# An antibody Fv against a Cytophagales N-formylglutamate amidohydrolase

The target was an N-formylglutamate amidohydrolase from Cytophagales, or possibly one domain of it. The site lay across two helices, one near the C-terminus, together with both ends of the chain and neighbouring loops.

Target sequence: MFAGADTILMSHRGWDPGALNLAKYLARQLEAPLFIQKASRLLIEMNRSLYNKELFSEFTTNIEQRLKDHLLEKYYYPYRTEVEQKIAEYINQGSPVLHLSVHTFTPVLNGIIRTVDIGLLYDDARLAEKRFCEEWKLRLNAELTESVIMLNCPYNGADDGFTTYLRTKFQENDYLGIELEINQKHNDTPEMKQIKEALVYSLSPFIYR

Starting Fv: VH: QVQLQESGPGLVAPSQSLSITCTVSGFSLTSYHVNWVRQPPGKGLEWLGMITSSGSTHYNSALKSRLSISKDNSKSQVFLKMNSLHTDDTARYYCARLDWGYFDYWGQGTTLTVSS VL: DIVLTQSPASLSASVGETVTITCRASGNIHSALAWYQQKQGKSPQLLVYYNKVLADGVPSRFSGSGSGTQYSLKINSLQPDDFGSYYCQHYFRGIVTFGGGTKLEIK

Computed backbone of the complex, before any changes:
């Protein structure tokens, strides 16, 4: 059971506006390694499995297979392998890992206004992840009294994604794979400053070195 | 059932050293952090230091030069050592489990009297 | 390091009264504050964490409030079992800080 972790690891979805800047802030404040995606989404989506239709964009889905294989070898495998190997190193040393994957989402999708401010996305089949997110939500609500904070909203943490893949490699008592989703309406606003400070202060007591 | 229990010498002479043991049950020392807190008679709580699940230590800066915290995970024991005791170190000494920044379980405490 | 200043240092009140105890932080602690109750001769017990979240088994007549540097514990309709000492506490990056305490005595 996770009572606290000596190790937190940060990643981000490379084409979510504001996600990289938020991930950099959290990694700096929490003194965590940050893994940055260096390829454009327009080339390859590193947050998707190999069978997912969204792995390649409209600009790359029709290129020849040899070039697709090159994108996988140059960007996809090195990134995912580096993150996986680092997590394995910490776990083998007896340090359970909290992995925060930082995402943002549009305030309007398909004409529907999304009122969620902060989403905490986890795999409901992993009790350790569920308990972590439930407790984290309580702490965030105590500071961010006007924010709408939701579990597994606007997306489900068990959907296809890098944290879902990593859960197949690591047990729930060794690895928490959490996607943090922030509404893009807060990008470059005073409200984002309040949100990111609350994220640091609510999360820091979980992480001990 | 989560339990913490302190045991110590009760009475120690000034200038000598204190050694107190915290024995825990119902949780693993590799999963939780344990802290030492003391309370002089009629006074407030004073944090002394912490040992993390991974074995890192943090100390109250005012007492750091005299404190050492260690543990034995296989015996479920945490040790507090304090050197160069003064009569002002007379207090009840607690160990407590830190869970996400707050103490959810406390031992009953053990009293240390520093007197000739 | 953050310093926590509690007030008042002592307080006398009767059963059935409502009391408020305050804790001031030397800098913004972003609701990262806990309250402990210590009955005479007993160990401290967690009462409220992260400013507003009641620990298991704590009656709803206890409540925390505040933000930034100013925080309060309110106890509605005091019961005989509520008399004792109260401490606020903050944690950040390996350092624990306690307030000086408030002793709540029966009038």
């Amino acid at each position: 059971m996770f009572a606290g972790a000596d190790t937190i690891l940060m990643s981000h979805r490379g084409w979510d506006p504001g996600a990289l800047n938020l991930a950099k802030y959290l990694a700096r404040q929490l003194e965590a390694p940050l893994f940055i995606q260096k390829a454009s989404r327009l080339l390859i989506e590193m947050n998707r499995s190999l069978y997912n239709k969204e792995l390649f964009s409209e600009f790359t889905t029709n290129i020849e297979q040899r070039l697709k294989d090159h994108l996988l070898e140059k960007y996809y495998y090195p990134y995912r392998t580096e993150v996986e190997q680092k997590i394995a190193e910490y776990i083998n040393q007896g340090s359970p890992v909290l992995h925060l994957s930082v995402h943002t989402f549009t305030p309007v999708l398909n004409g529907i206004i999304r009122t969620v401010d902060i989403g905490l996305l986890y795999d409901d089949a992993r009790l350790a992840e569920k308990r972590f997110c439930e407790e984290w939500k309580l702490r965030l609500n105590a500071e961010l009294t006007e924010s709408v904070i939701m579990l597994n909203c606007p997306y489900n943490g068990a959907d296809d994604g890098f944290t879902t893949y990593l859960r197949t490699k690591f047990q729930e008592n060794d690895y928490l794979g959490i996607e943090l989703e922030i509404n893009q309406k807060h990008n470059d606003t005073p409200e984002m400053k309040q949100i990111k400070e609350a994220l640091v202060y609510s999360l820091s007591p979980f992480i001990y070195r | 059932q989560v339990q913490l229990q302190e045991s110590g010498p009760g009475l120690v002479a000034p200038s000598q050293s204190l050694s107190i043991t915290c024995t825990v049950s119902g949780f693993s020392l590799t999963s939780y952090h344990v802290n030492w807190v003391r309370q002089p008679p009629g006074k407030g709580l004073e944090w002394l230091g912490m040992i993390t699940s991974s074995g890192s230590t943090h100390y109250n800066s005012a007492l750091k030069s005299r404190l050492s915290i260690s543990k034995d995970n296989s015996k479920s024991q945490v040790f507090l050592k304090m050197n160069s005791l003064h009569t002002d170190d007379t207090a009840r000494y607690y160990c407590a489990r830190l869970d996400w920044g707050y103490f959810d379980y406390w031992g009953q405490g053990t009293t240390l009297t520093v007197s000739s | 390091d953050i310093v926590l200043t509690q007030s008042p240092a002592s307080l006398s009140a009767s059963v059935g009264e409502t009391v408020t105890i305050t804790c001031r932080a030397s800098g913004n602690i972003h609701s990262a504050l806990a309250w402990y109750q210590q009955k005479q001769g007993k160990s401290p017990q967690l009462l409220v964490y992260y400013n507003k979240v009641l620990a298991d088994g704590v009656p709803s007549r206890f409540s925390g409030s505040g933000s930034g540097t100013q925080y309060s514990l309110k106890i509605n309709s005091l019961q005989p079992d509520d008399f004792g000492s109260y401490y606020c506490q903050h944690y950040f990056r390996g350092i624990v800080t306690f307030g000086g305490g408030t002793k709540l005595e029966i009038k």

The structures and effects described here all came from computation, and none was checked by experiment. Numbering runs sequentially along each chain, without an antibody scheme. Antibody residues are marked VH or VL, and unmarked residues belong to the target. Each variant was built on and compared with the parent, the best design up to that point.

## The VL edge and the surroundings of Y208

VL S31V was predicted to be neutral. The CDR-L1 serine had hydrogen-bonded to E143, whereas valine rested against A142 and E143. VL H30 picked up a hydrogen bond to E143, perhaps compensating, while VL Y49 lost its hold on E135. The parent kept its serine.

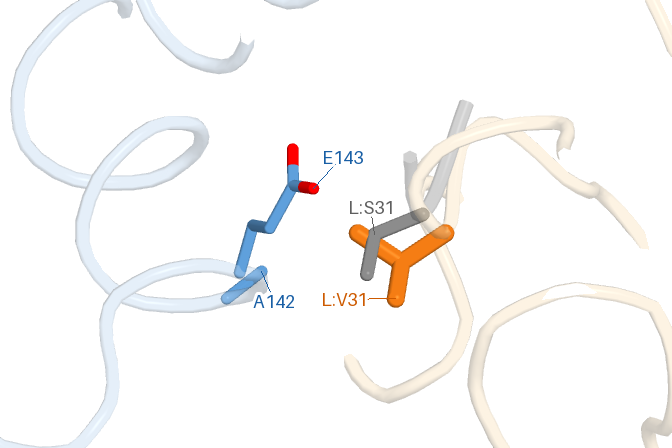
VL S31V beside A142 and E143, with the old side chain in gray, the new one in orange and target residues in blue. Here and below, any dashes link polar atoms that lie close in one sampled model; only those that persist from model to model count as bonds in the text.

VH L98P + VL K52R + VL Y91F left the modelled interaction about as strong as before and was not kept. VL R52 reproduced the lysine's hydrogen bond to the A142 backbone. VH P98 gave up the leucine's contact with Y208, and VL F91 shifted from P205 and Y208 to S204 and P205. The VH G101 backbone bond to Y208 also went, although a new bond from VL Y50 to the Y201 backbone may have offset these losses.

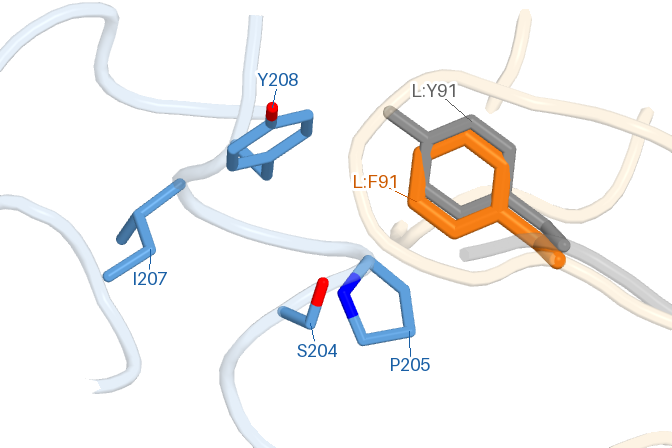
VL Y91F with S204, P205, I207 and Y208.

VH T52I + VL N28D + VL S31D was predicted to destabilize the complex severely. VH I52 still lay against Y208, and VL position 28 lost only a glancing contact with Y201. VL D31, however, no longer hydrogen-bonded to E143 and hardly reached it. Repulsion between the carboxylates was a plausible cause, but the swaps were not tested separately.

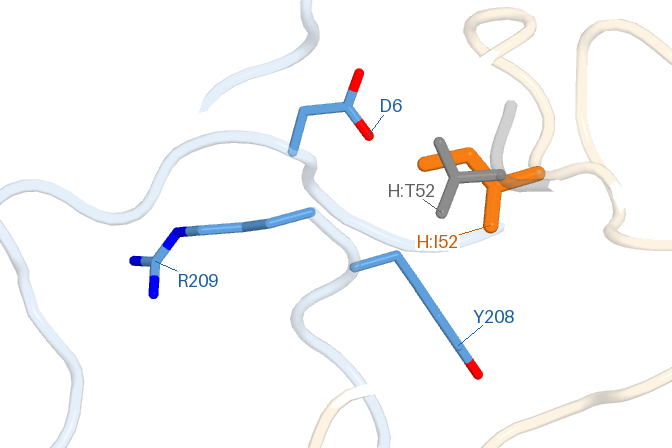
VH T52I with D6, Y208 and R209.

VH H33Y produced a large predicted loss. The new CDR-H1 tyrosine touched Y208 as the histidine had, but VH L98 and VL Y91 both lost contact with that residue, and the VH G101 backbone bond to it disappeared. The larger ring probably crowded a site that both chains formed around Y208.

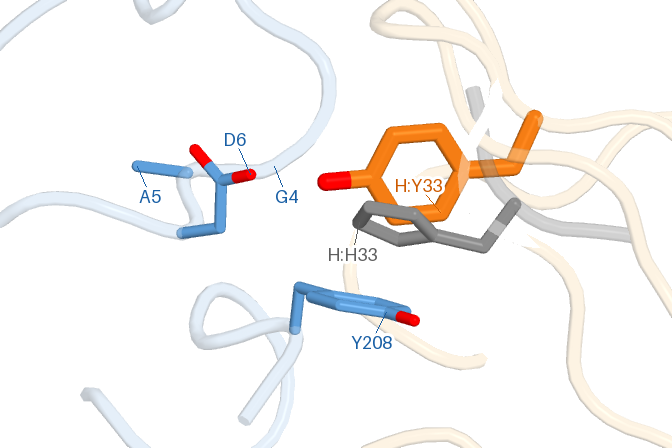
VH H33Y with G4, A5, D6 and Y208.

VL S31R was expected to reduce affinity. Arginine might seem a natural partner for E143, but it lay against the glutamate with neither a salt bridge nor the serine's hydrogen bond. VL H30 left E197 and VL Y49 left E135, while VH S31 gained contacts at the target's N-terminus. Since valine had been tolerated, the trouble was more likely arginine's length or charge than the missing hydroxyl.

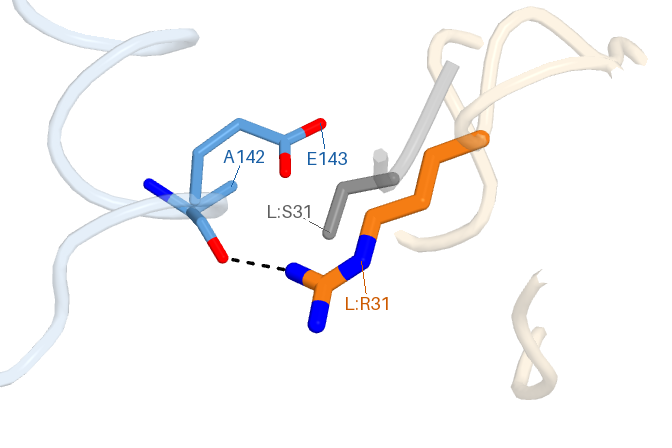
VL S31R next to A142 and E143.

## Aromatic residues against the helices

With VL Y50F, the modelled interaction got weaker. The CDR-L2 tyrosine had leaned on R139 and S202 and hydrogen-bonded to the S202 backbone. Phenylalanine touched R139 and A142 but let go of S202, and contacts from VH T52, VL H30 and VL S31 also lapsed. The hydroxyl seemed to tie this loop to the C-terminal helix.

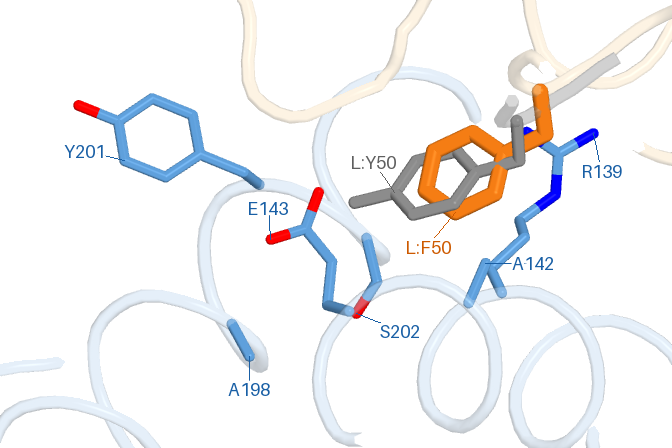
VL Y50F among R139, A142, E143, A198, Y201 and S202.

VH Y32S + VH W100F + VL H30I was predicted to be strongly deleterious. The variant could not be placed reliably on the target, so its contacts could not be interpreted. In the parent, VH Y32 had touched A3, VL H30 had met E197 and Y201, and VH W100 had nestled among F132, E135, W136, R139, P205 and F206. Shrinking that CDR-H3 tryptophan was the obvious suspect, though all three swaps removed bulk and could have shared the blame.

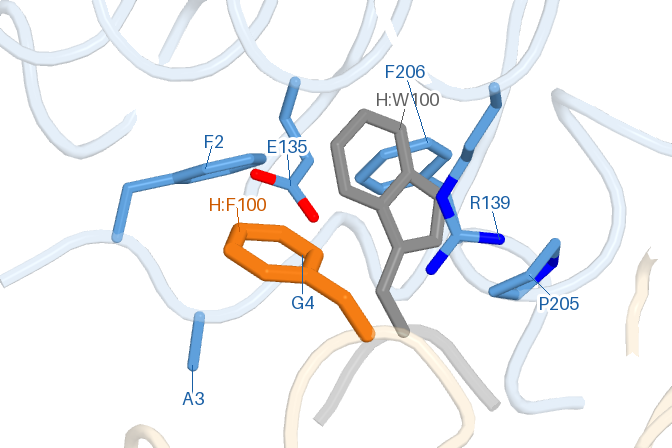
VH W100F with F2, A3, G4, E135, R139, P205 and F206.

## CDR-H2 and CDR-L3

VH S53I was predicted to stabilize the complex. Serine had only brushed D6, whereas isoleucine reached P96, whose nonpolar ring suits a branched hydrocarbon side chain. CDR-H3 also gained hydrogen bonds, from VH W100 to the S202 backbone and between the backbones of VH G101 and P205, suggesting that the Fv had settled more snugly. This variant became the parent.

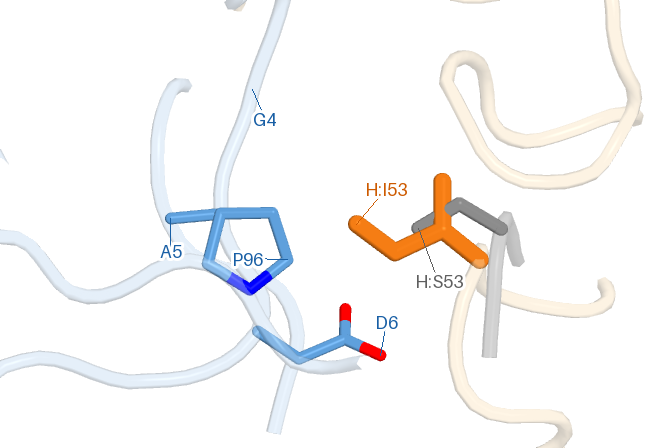
VH S53I with G4, A5, D6 and P96.

A predicted loss followed from VL F92Y. Phenylalanine had covered V200, Y201 and S204, but tyrosine kept only Y201, and its hydroxyl found no partner on the target. VL H30, VL K52 and VL H90 lost contacts too. In this parent, the extra hydroxyl may have nudged VL out of position.

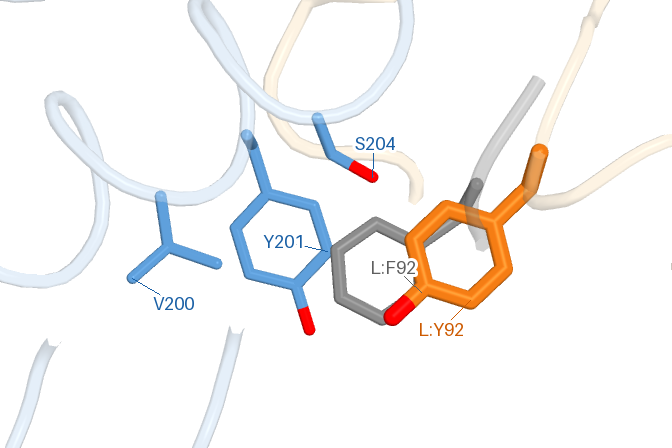
VL F92Y against V200, Y201 and S204.

VH H58Y made no appreciable difference to predicted affinity. Both rings lay against R209 and hydrogen-bonded to its backbone, so the exposed C-terminus apparently accepted either polar aromatic. Histidine stayed.

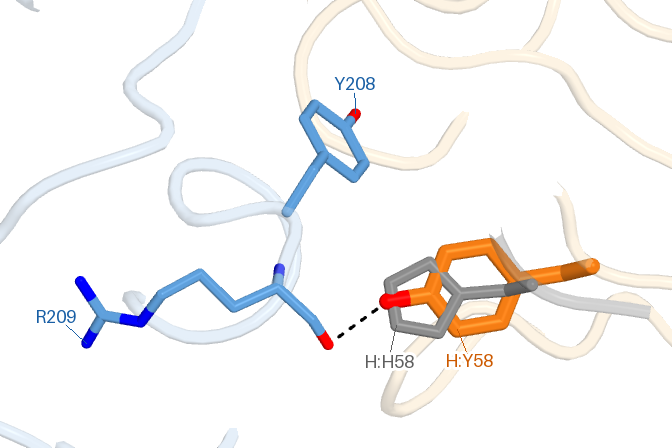
VH H58Y beside Y208 and R209.

## The E135–R139 face and the C-terminal helix

VH L98V + VH D99N + VL Y49R was predicted to be neutral and was set aside. In the framework, VL R49 replaced the tyrosine's hydrogen bond to E135 with a salt bridge, but brought its positive charge close to R139. VH V98 lost Y208, VH N99 only grazed A3, and VH W100 lost its S202 bond and P205 contact. These costs may have cancelled any benefit from the salt bridge.

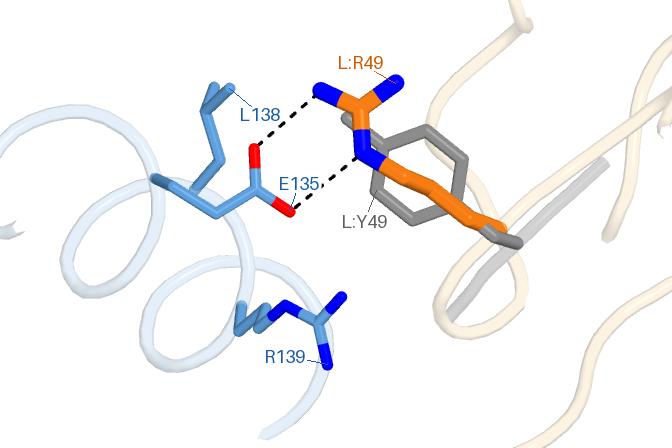
VL Y49R with E135, L138 and R139.

For VH Y102R + VL Y91F + VL F92Y, the modelled interaction got stronger. VH Y102 had scarcely touched R139, and the arginine formed a salt bridge with E135. VL F91 retained P205 and Y208 without a hydroxyl, while VL Y92 kept Y201 and S204 but lost V200. VH S31 gained hydrogen bonds to the backbones of M1 and A3, although VH W100 lost its bond to S202.

The salt bridge was the most tempting explanation, since VL F92Y alone had been a predicted loss and VL Y91F had appeared in a neutral combination. No variant isolated it, however, and the adjacent VL swaps may have accommodated each other. All three passed into the new parent.

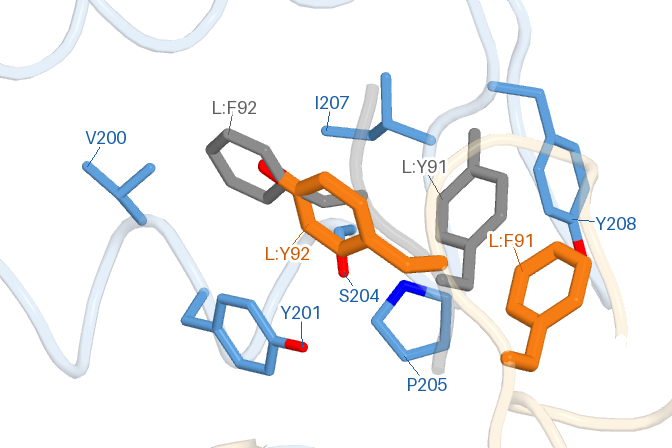
VL Y91F + VL F92Y with V200, Y201, S204, P205, I207 and Y208.

VH S54G + VH H58Y + VL F91L was predicted to destabilize the complex. Glycine gave up the serine's hydrogen bond to D6, and leucine held Y208 but no longer reached P205. VH Y58 bonded to the Y208 backbone, while VL R93 lost its bond to the Q29 backbone. As VH H58Y had earlier been neutral alone, suspicion fell on the two smaller residues, and the parent stood.

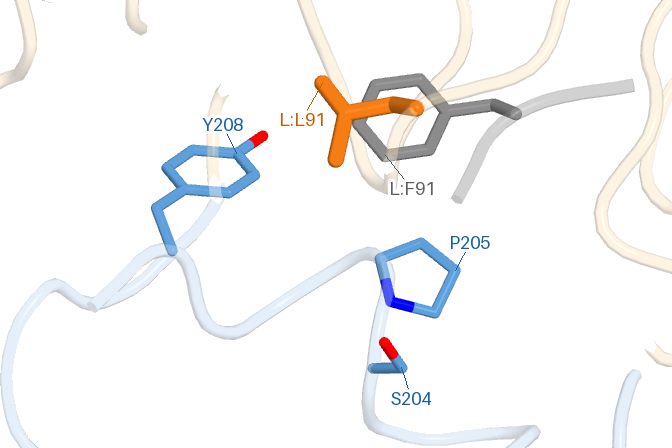
VL F91L with S204, P205 and Y208.

VL V53I was expected to enhance affinity. In this parent the CDR-L2 valine had no persistent target contact, while isoleucine, one carbon larger, reached L138 and R139, probably filling a small gap along the helix. VL Y49 hydrogen-bonded to E135, VH W100 regained its bond to S202, and VH I53 touched G4, although VL R93 lost its bond to the Q29 backbone. The swap was kept.

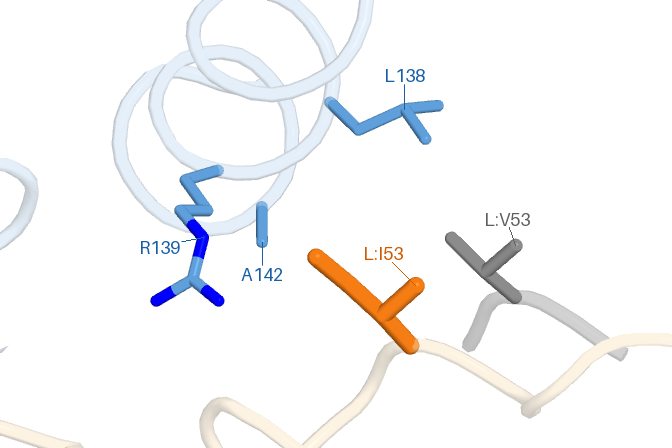
VL V53I with L138, R139 and A142.

## The interface as a whole

The best design carried VH S53I + VH Y102R + VL V53I + VL Y91F + VL F92Y. It showed a large predicted gain over the starting Fv, with a confidently modelled interface.

Final Fv: VH: QVQLQESGPGLVAPSQSLSITCTVSGFSLTSYHVNWVRQPPGKGLEWLGMITISGSTHYNSALKSRLSISKDNSKSQVFLKMNSLHTDDTARYYCARLDWGRFDYWGQGTTLTVSS VL: DIVLTQSPASLSASVGETVTITCRASGNIHSALAWYQQKQGKSPQLLVYYNKILADGVPSRFSGSGSGTQYSLKINSLQPDDFGSYYCQHFYRGIVTFGGGTKLEIK

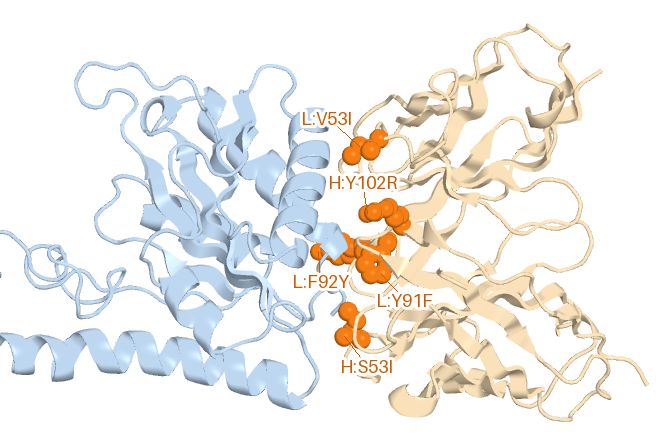
The whole final complex, with the target in pale blue, the Fv in pale orange and side chains that differ from the start as orange spheres.

The predictions favored a core with tryptophan at VH 100 between the helices, tyrosine at VL 50 bonding to the S202 backbone, and histidine at VH 33 beside Y208. An aromatic ring at VL 91 covered P205 and Y208. The clearest predicted gains from single swaps came at the rim, from isoleucine at VH 53 against P96 and at VL 53 against L138 and R139. Arginine at VH 102 paired with E135, though it was supported only in combination and sat close to the like-charged R139.

VL 31 suited a small, uncharged residue, and VH 58 accepted histidine or tyrosine. The models argued against enlarging VH 33, removing the VL 50 hydroxyl, putting a charge at VL 31, or introducing VL Y92 on its own. Less directly, they also discouraged shrinking the aromatic side chains at VH 100 and VL 91.